The target is a phasin protein from Paraburkholderia, or possibly one domain of it. The binding site is a long, almost entirely helical surface that mixes aliphatic and aromatic side chains with polar and acidic ones. The binder is a 94-residue minibinder that lays two helices against it.

Target sequence: MANETTAPTMSLDVKEIVSQIDMAAGLFASAAQSFADLCAVFEAIRAAAPAGSLTARLAQLGINNCETGDSDFTEYSTDFSAYTESCSAALPNHSFRRLHSAEDSLQGGA

Starting binder: DEEDEELEELQDKIDDQQDKVMRKAKKAFKRMEFVMELLKEAIEDFDPDSDSDDFDVAYDMIGDWGEDIIYALKDYIDEAKERSEERREERRRR

Predicted complex (target, then binder):
């Protein structure tokens, strides 16, 4: 398969990796949303719990961790999405063939 | 030759980004596990009579999504590393 290892093969490998990073950016956005949802649950628990109680302390730890998770993974999602857009713009051809799309026009099963 | 070298450098930089993605994915699931444990403990302490089945289902769903995501990323990353090693071996053989 030596004749198949020319420049087009290297370009396709880069596009596959960029697509994988773009998918991960979407997963990080989903994780951030989950942390935001859990944060609201902890806030409700803390509001109902007596001040200084173990329940209130556990809820506060949950709030702190959820806020950190939400903020970090929102930022990571944004950064990796910007990175993949920069990579797509820098590639010599096929900027219209970005593999970021979740549109599965080929699946047809629906 | 100059374009080949630039492409290899770009691939190496993108491989580094994949490693960062993997580390952050592991961080996400570790933090989700910890937060779900805190949630379970807080509810059990607040209302020991509460039914926690809904939280166990949510915990299992997040765990399942985490394992699927990490496994898929590891599979893609392992494939990319194998290709990168093959290219490095080709350069050594000259």
């Amino acid at each position: 398969m030596a004749n198949e290892t020319t420049a087009p093969t290297m370009s396709l490998d880069v596009k596959e990796i960029v697509s994988q990073i773009d998918m991960a950016a979407g997963l990080f956005a989903s994780a951030a949303q989950s942390f935001a949802d859990l944060c609201a649950v902890f806030e409700a628990i803390r509001a109902a719990a007596p001040a200084g109680s173990l329940t209130a302390r556990l809820a506060q730890l949950g709030i702190n961790n959820c806020e950190t998770g939400d903020s970090d993974f929102t930022e990571y999602s944004t950064d990796f999405s910007a990175y993949t857009e920069s990579c797509s713009a820098a590639l010599p051809n096929h900027s219209f063939r970005r593999l970021h799309s979740a549109e599965d026009s080929l699946q047809g099963g629906a | 030759d100059e374009e080949d070298e630039e492409l290899e450098e770009l691939q190496d930089k993108i491989d580094d980004q994949q490693d960062k993605v993997m580390r952050k994915a592991k961080k996400a699931f570790k933090r989700m596990e910890f937060v779900m444990e805190l949630l379970k403990e807080a509810i059990e302490d607040f209302d020991p009579d509460s039914d926690s089945d809904d939280f166990d289902v949510a915990y299992d769903m997040i765990g399942d999504w985490g394992e699927d995501i990490i496994y898929a990323l590891k599979d893609y990353i392992d494939e990319a590393k194998e290709r990168s090693e093959e290219r490095r071996e080709e350069r050594r053989r000259r």

All structures and binding effects here are computed predictions and should not be taken as experimental results. Each trial mutates the incumbent, the best binder so far, and is compared with it.

## Trial 1: Q17K and A80G

What happens to binding when the binder carries Q17K and A80G?

Prediction: Binding probably stays level. In the first helix, Lys17 keeps glutamine's contact with target Tyr83 and adds Phe80, as a long side chain can beside aromatic rings. In the second, Gly80 gives up only a marginal touch on target Ile17. The starting design remains the incumbent.

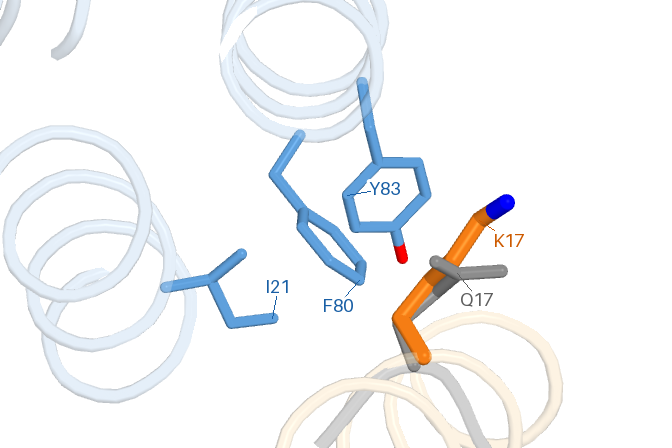
Q17K is shown near target Ile21, Phe80 and Tyr83, with the old side chain gray, the new one orange and target residues blue. Throughout, dashed lines are the polar contacts of just the one model drawn; the text goes by what most predictions agree on, which may be fewer bonds.

## Trial 2: Q17V and K24L

Would Q17V with K24L disrupt binding?

Prediction: No, binding looks undisturbed. Val17 trades target Tyr83 for Ile21. Leu24, also in the first helix, meets the same target rings as lysine did: Phe28, Tyr76 and Phe80. This suggests that those rings need a hydrocarbon surface more than a charge. Neither mutation is kept.

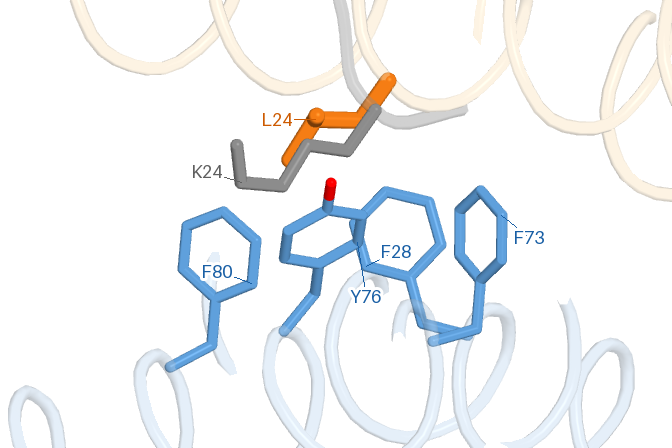
K24L is shown with target Phe28, Phe73, Tyr76 and Phe80.

## Trial 3: L7V

Does L7V make this a better binder?

Prediction: No, it is about the same. Leu7, near the start of the first helix, rests on target Met10, while the shorter valine has no lasting contact. That peripheral interaction seems dispensable, and the incumbent stands.

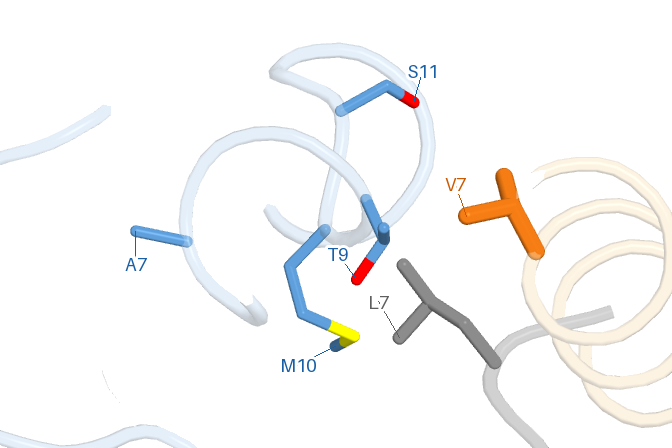
L7V is shown near target Ala7, Thr9, Met10 and Ser11.

## Trial 4: Q18T and D45Y

What would you expect from Q18T together with D45Y?

Prediction: Expect much weaker binding. In the incumbent's first helix, Gln18 lies against target Ile17 and Ile21 and hydrogen-bonds to Gln20. Asp45 contacts target Leu54 and hydrogen-bonds to Thr55, including its backbone. A bulky tyrosine might not fit there, but the mutant cannot be placed reliably on the target, so we cannot assign the damage. Both mutations are dropped.

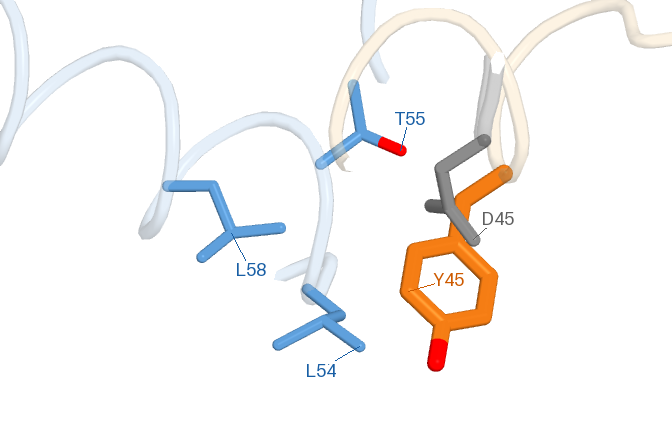
D45Y is shown with target Leu54, Thr55 and Leu58.

## Trial 5: R83K and R94Q

Are R83K and R94Q tolerated without loss of affinity?

Prediction: Yes, and affinity even improves. In the second helix, Arg83 forms a salt bridge with target Glu16, whereas Lys83 only grazes Glu16 and Gln20. Position 94, at the binder's tail, has no regular partner either way. Elsewhere, binder Ile14 gains target Val18 and binder Ile69 gains Ser30, while binder Val21 loses Ala24. The contacts do not clearly explain the gain, and neither mutation can claim it alone. This pair becomes the incumbent.

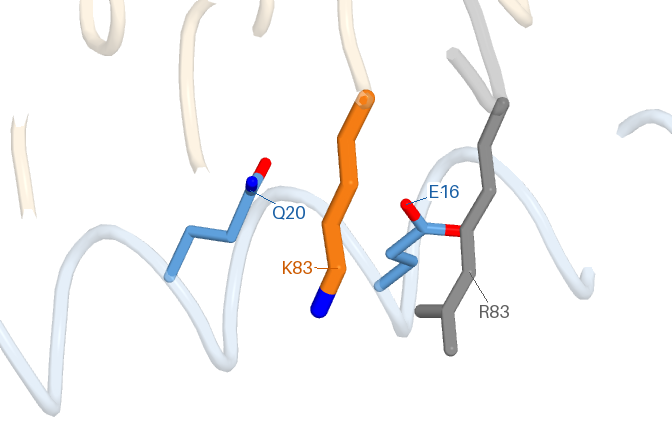
R83K is shown with target Glu16 and Gln20, the old binder laid onto the new pose.

## Trial 6: Q11G and E41S

How does binding respond to Q11G and E41S?

Prediction: It probably deteriorates. Both sit in the first helix. Gln11 lies against target Val14, a contact that glycine has no side chain to make. Position 41 only brushes target Leu58 before and after. The lost packing is a plausible cause, though the two mutations are not separated. Neither is kept.

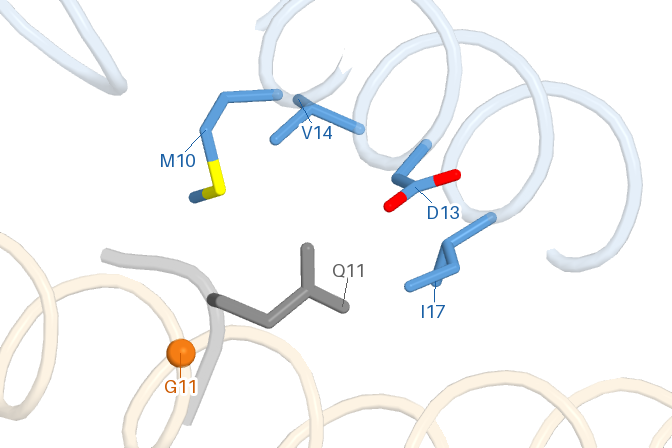
Q11G is shown with target Met10, Asp13, Val14 and Ile17.

## Trial 7: A25I and A28G

Would A25I with A28G disrupt binding?

Prediction: Yes, binding is weakened. Midway along the first helix, Ile25 meets target Phe28 just as alanine does. Ala28 fits against target Phe73, but Gly28 only skims Phe73 and Phe35. The missing methyl group may leave a gap, or isoleucine may crowd its site. The incumbent stands.

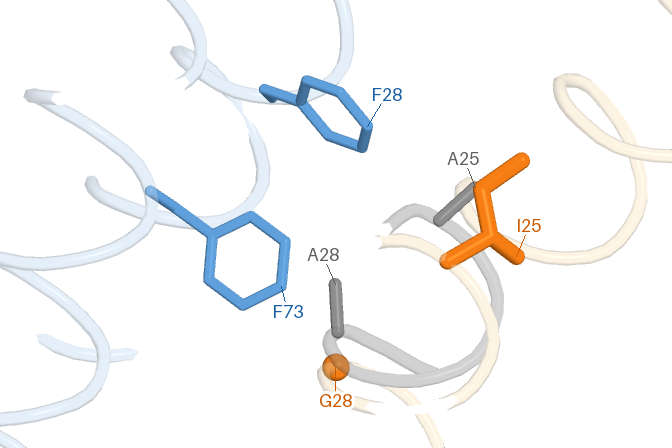
A25I and A28G are shown with target Phe28 and Phe73.

## Trial 8: Y76W and A80T

Do Y76W and A80T make a better binder?

Prediction: No, a worse one. Binder Tyr76, in the second helix, lies across target Gln20, Met23, Ala24 and Leu27 and hydrogen-bonds to the Gln20 backbone. Tryptophan keeps the three nonpolar partners but loses Gln20 and the bond, which may account for the decline. Position 80 hardly reaches target Gln20 as either residue. The pair is dropped.

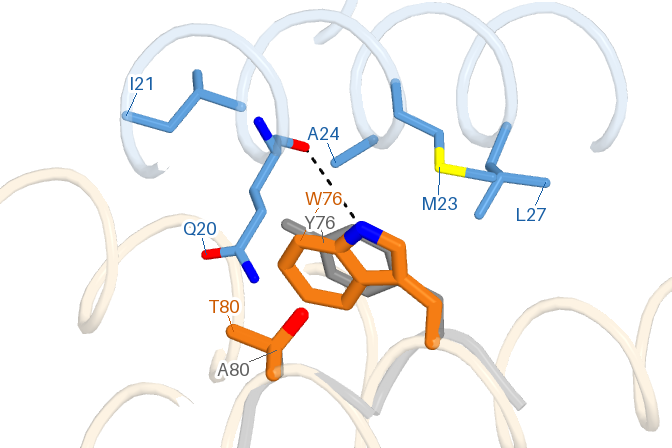
Y76W and A80T are shown with target Gln20, Ile21, Met23, Ala24 and Leu27.

## Trial 9: I69M and R87T

What would you expect if the binder carried I69M and R87T?

Prediction: Expect weaker binding. Ile69 sits against target Ser30 and Ala31, while methionine only grazes Leu27. Further along the second helix, Arg87 contacts target Asp13 and Ile17, forms a salt bridge with Glu16 and hydrogen-bonds to Gln20. The short, neutral threonine manages only a hydrogen bond to Asp13. Either loss could matter, and neither mutation is kept.

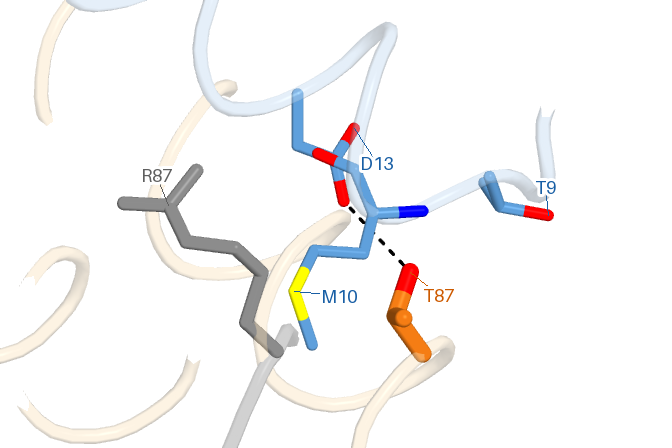
R87T is shown with target Thr9, Met10 and Asp13, the old binder laid onto the new pose.

## Trial 10: F55M and Y59I

Are F55M and Y59I tolerated without loss of affinity?

Prediction: No, affinity falls. In the second helix, Phe55 lightly touches target Ile45 and methionine does not, while position 59 has no regular partner either way. Binder Ile14 also loses target Val18. These small changes explain little, though the two rings might support the binder's own fold. The incumbent stands.

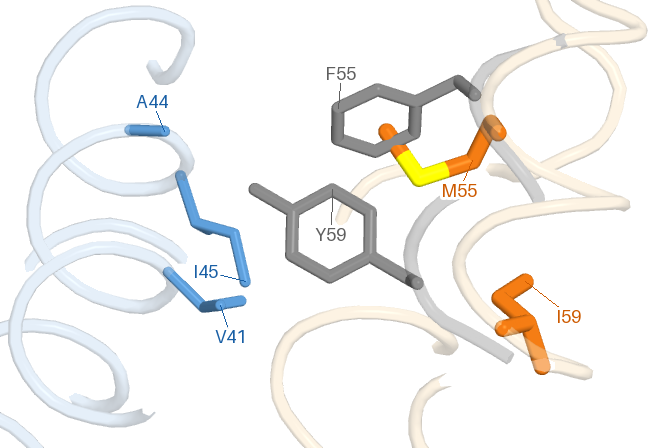
F55M and Y59I are shown near target Val41, Ala44 and Ile45.

## Trial 11: E79Y and Q94F

What happens to binding with E79Y and Q94F?

Prediction: It probably stays level. Unlike glutamate, Tyr79 reaches from the second helix to target Gln20 and Met23. Position 94 stays off the target. Binder Glu90 also comes close to target Asp13, and these like charges may offset the added packing. Neither mutation is kept.

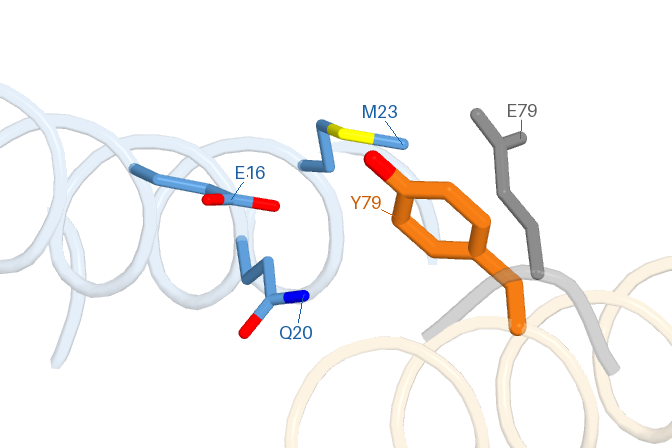
E79Y is shown with target Glu16, Gln20 and Met23.

## Trial 12: A42W and R87H

Would A42W with R87H disrupt binding?

Prediction: Yes, severely. Late in the first helix, Ala42 touches target Leu58. Tryptophan adds Ile45 and Thr55, but binder Asp45 loses its contact with Leu54 and its hydrogen bonds to Thr55, perhaps displaced by the large ring. His87 keeps target Asp13 and Ile17 but lacks arginine's bonds to Glu16 and Gln20. Polar anchors thus go at both ends of the interface, and the pair is dropped.

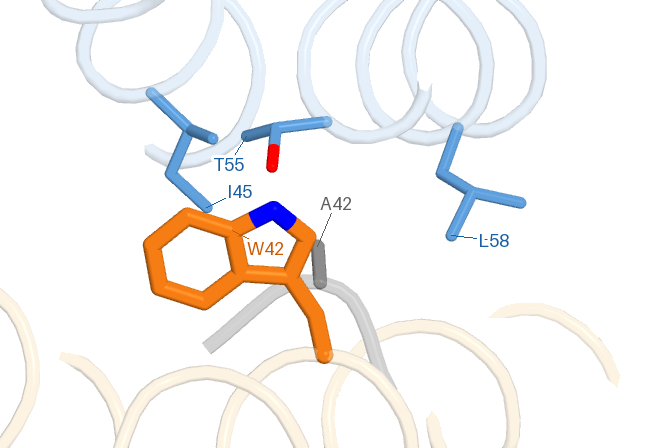
A42W is shown with target Ile45, Thr55 and Leu58.

## Trial 13: Y76W

Does Y76W on its own make a better binder?

Prediction: No, a worse one. This time tryptophan contacts target Gln20 and Met23 but loses Ala24 and Leu27. In both trials with Y76W, the hydrogen bond to the target's Gln20 backbone disappears, suggesting that tyrosine's hydroxyl matters more than a larger ring. Tyrosine stays.

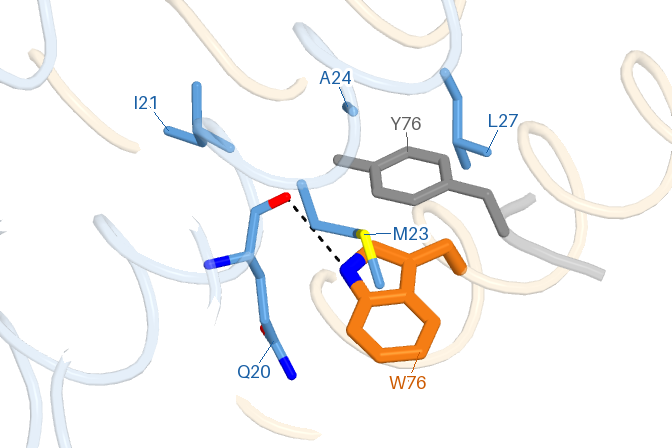
Y76W is shown with target Gln20, Ile21, Met23, Ala24 and Leu27.

## Trial 14: E90R

What would you expect from E90R?

Prediction: Expect stronger binding. Glu90, near the end of the second helix, has no lasting contact, whereas Arg90 forms a salt bridge with target Asp13. Binder Lys83 also settles against target Glu16. Exchanging a negative charge for a positive one beside this acidic patch is the likely reason for the gain. E90R joins R83K and R94Q in the incumbent.

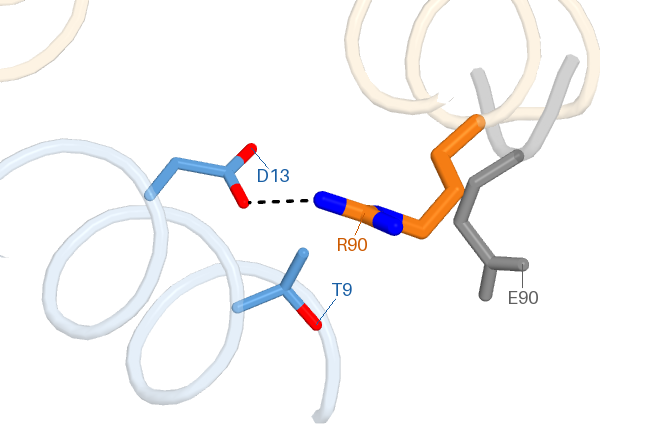
E90R is shown with target Thr9 and Asp13.

## Trial 15: Q18L

Is Q18L tolerated without loss of affinity?

Prediction: No, affinity falls. Gln18 contacts target Ile17, and leucine adds Ile21, a seemingly good hydrophobic match. The local contacts therefore do not explain the result. Further along the helix, binder Lys27 loses its salt bridge with target Asp72, which may reflect a shift in the fit. Glutamine stays.

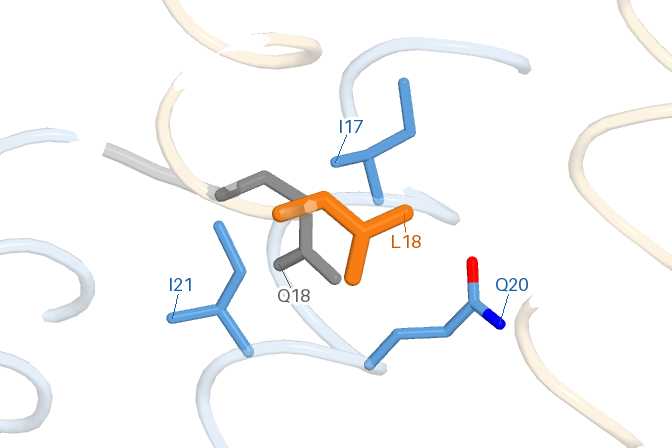
Q18L is shown with target Ile17, Gln20 and Ile21.

## Trial 16: D4V and Q11I

What happens to binding when the binder carries D4V and Q11I?

Prediction: It probably stays level. Val4 reaches target Met10, where aspartate has no regular partner. Gln11 only skims the target in this incumbent, while isoleucine rests on Met10 and Val14. However, binder Ile14 loses Val14, so the packing may simply be redistributed. Neither mutation is kept.

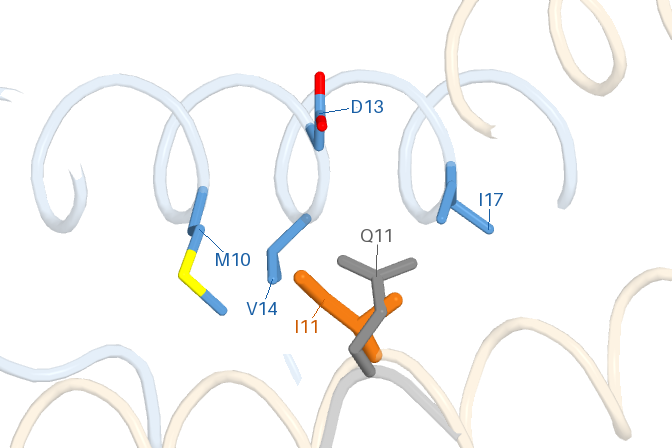
Q11I is shown with target Met10, Asp13, Val14 and Ile17.

## Trial 17: D4V and A80T

Would D4V with A80T disrupt binding?

Prediction: No, binding looks undisturbed. Here Val4 stays clear of the target, and Thr80, like alanine, just brushes target Gln20. Both positions seem peripheral, which fits Y76W being the main liability in trial 8. The incumbent stands.

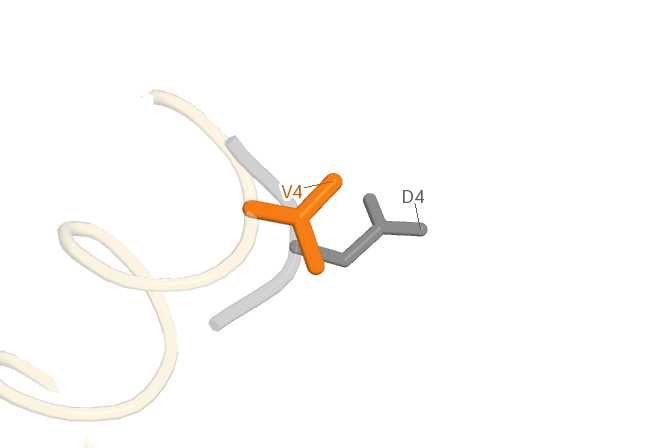
D4V is shown with no target residue close enough to draw.

## Trial 18: M32H

Does M32H make this a better binder?

Prediction: No, a far worse one. Met32, in the first helix, nestles against target Ser34, Phe35 and Leu38, and histidine keeps only Phe35. Binder Lys27 also loses target Phe73 and its salt bridge with Asp72. A rigid, polar ring probably cannot fill this largely hydrophobic site as flexible methionine does. Methionine stays.

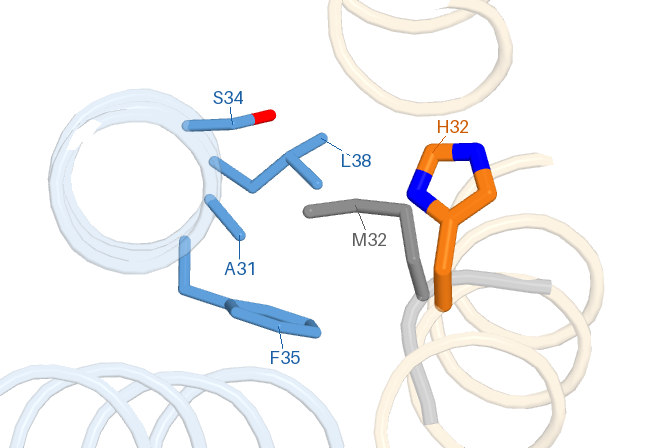
M32H is shown with target Ala31, Ser34, Phe35 and Leu38.

## Trial 19: Q11P and D45S

What would you expect from Q11P together with D45S?

Prediction: Expect roughly unchanged binding. Pro11 rests on target Met10, improving on glutamine's faint contact, although proline usually strains a helix. Ser45 loses aspartate's bond to the target's Thr55 backbone but keeps Leu54 and another hydrogen bond to Thr55. A small polar side chain appears sufficient there. Neither mutation is kept.

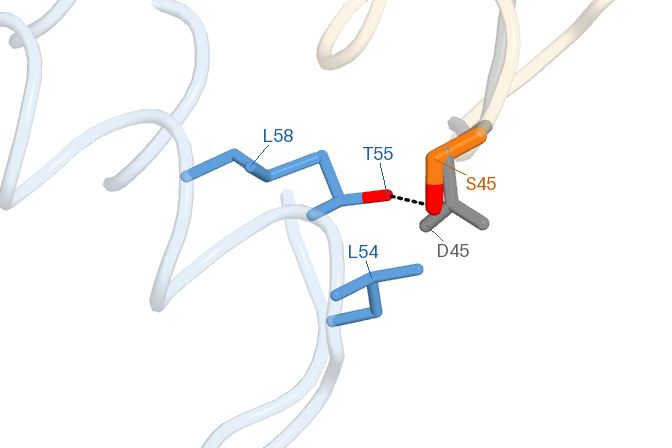
D45S is shown with target Leu54, Thr55 and Leu58.

## The final design

The best design is the incumbent from trial 14, carrying R83K, E90R and R94Q. It is predicted to bind far better than the starting binder, with a confidently modelled interface.

Final binder: DEEDEELEELQDKIDDQQDKVMRKAKKAFKRMEFVMELLKEAIEDFDPDSDSDDFDVAYDMIGDWGEDIIYALKDYIDEAKEKSEERRERRRRQ

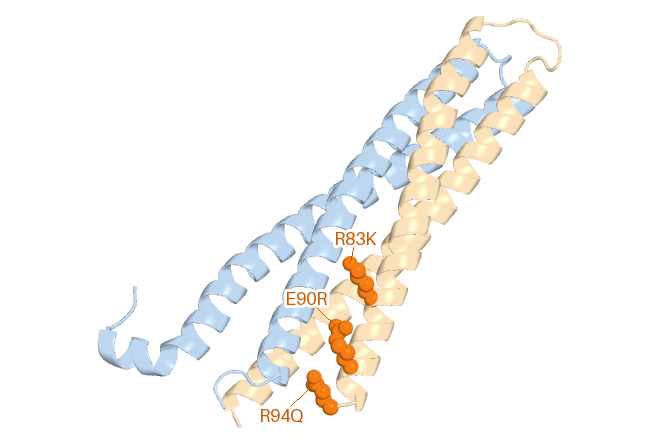
The whole final complex is shown with the target pale blue, the binder pale orange and side chains that differ from the start as orange spheres.

## What this target wants

The predictions favor close nonpolar packing along the binder's first helix. Flexible Met32 suits target Phe35 and Leu38, and small alanines at 25, 28 and 42 fit against target Phe28, Phe73 and Leu58. Binder Val35, Leu38, Leu39 and Phe46 extend this surface, though no trial varies them.

Polar anchors complete the fit. The predictions favor positive charge facing target Asp13 and Glu16, most clearly from Arg90, supported by Arg87 and Lys83. They also favor binder Tyr76 for its bond to the target's Gln20 backbone, and a small hydrogen-bonding residue at 45 for target Thr55. Binder Lys27 pairs with target Asp72, and Gln18 is worth retaining.

They argue against His32, Trp76, Leu18 and Glu90 in the binder, each compared singly. Paired mutations suggest more tentatively avoiding large rings at 42 or 45, glycine at 11 or 28, and shorter side chains at 87, and leaving Phe55, Tyr59 and Ile69 alone. Extra hydrophobic contact at the edges brings no predicted gain in these trials.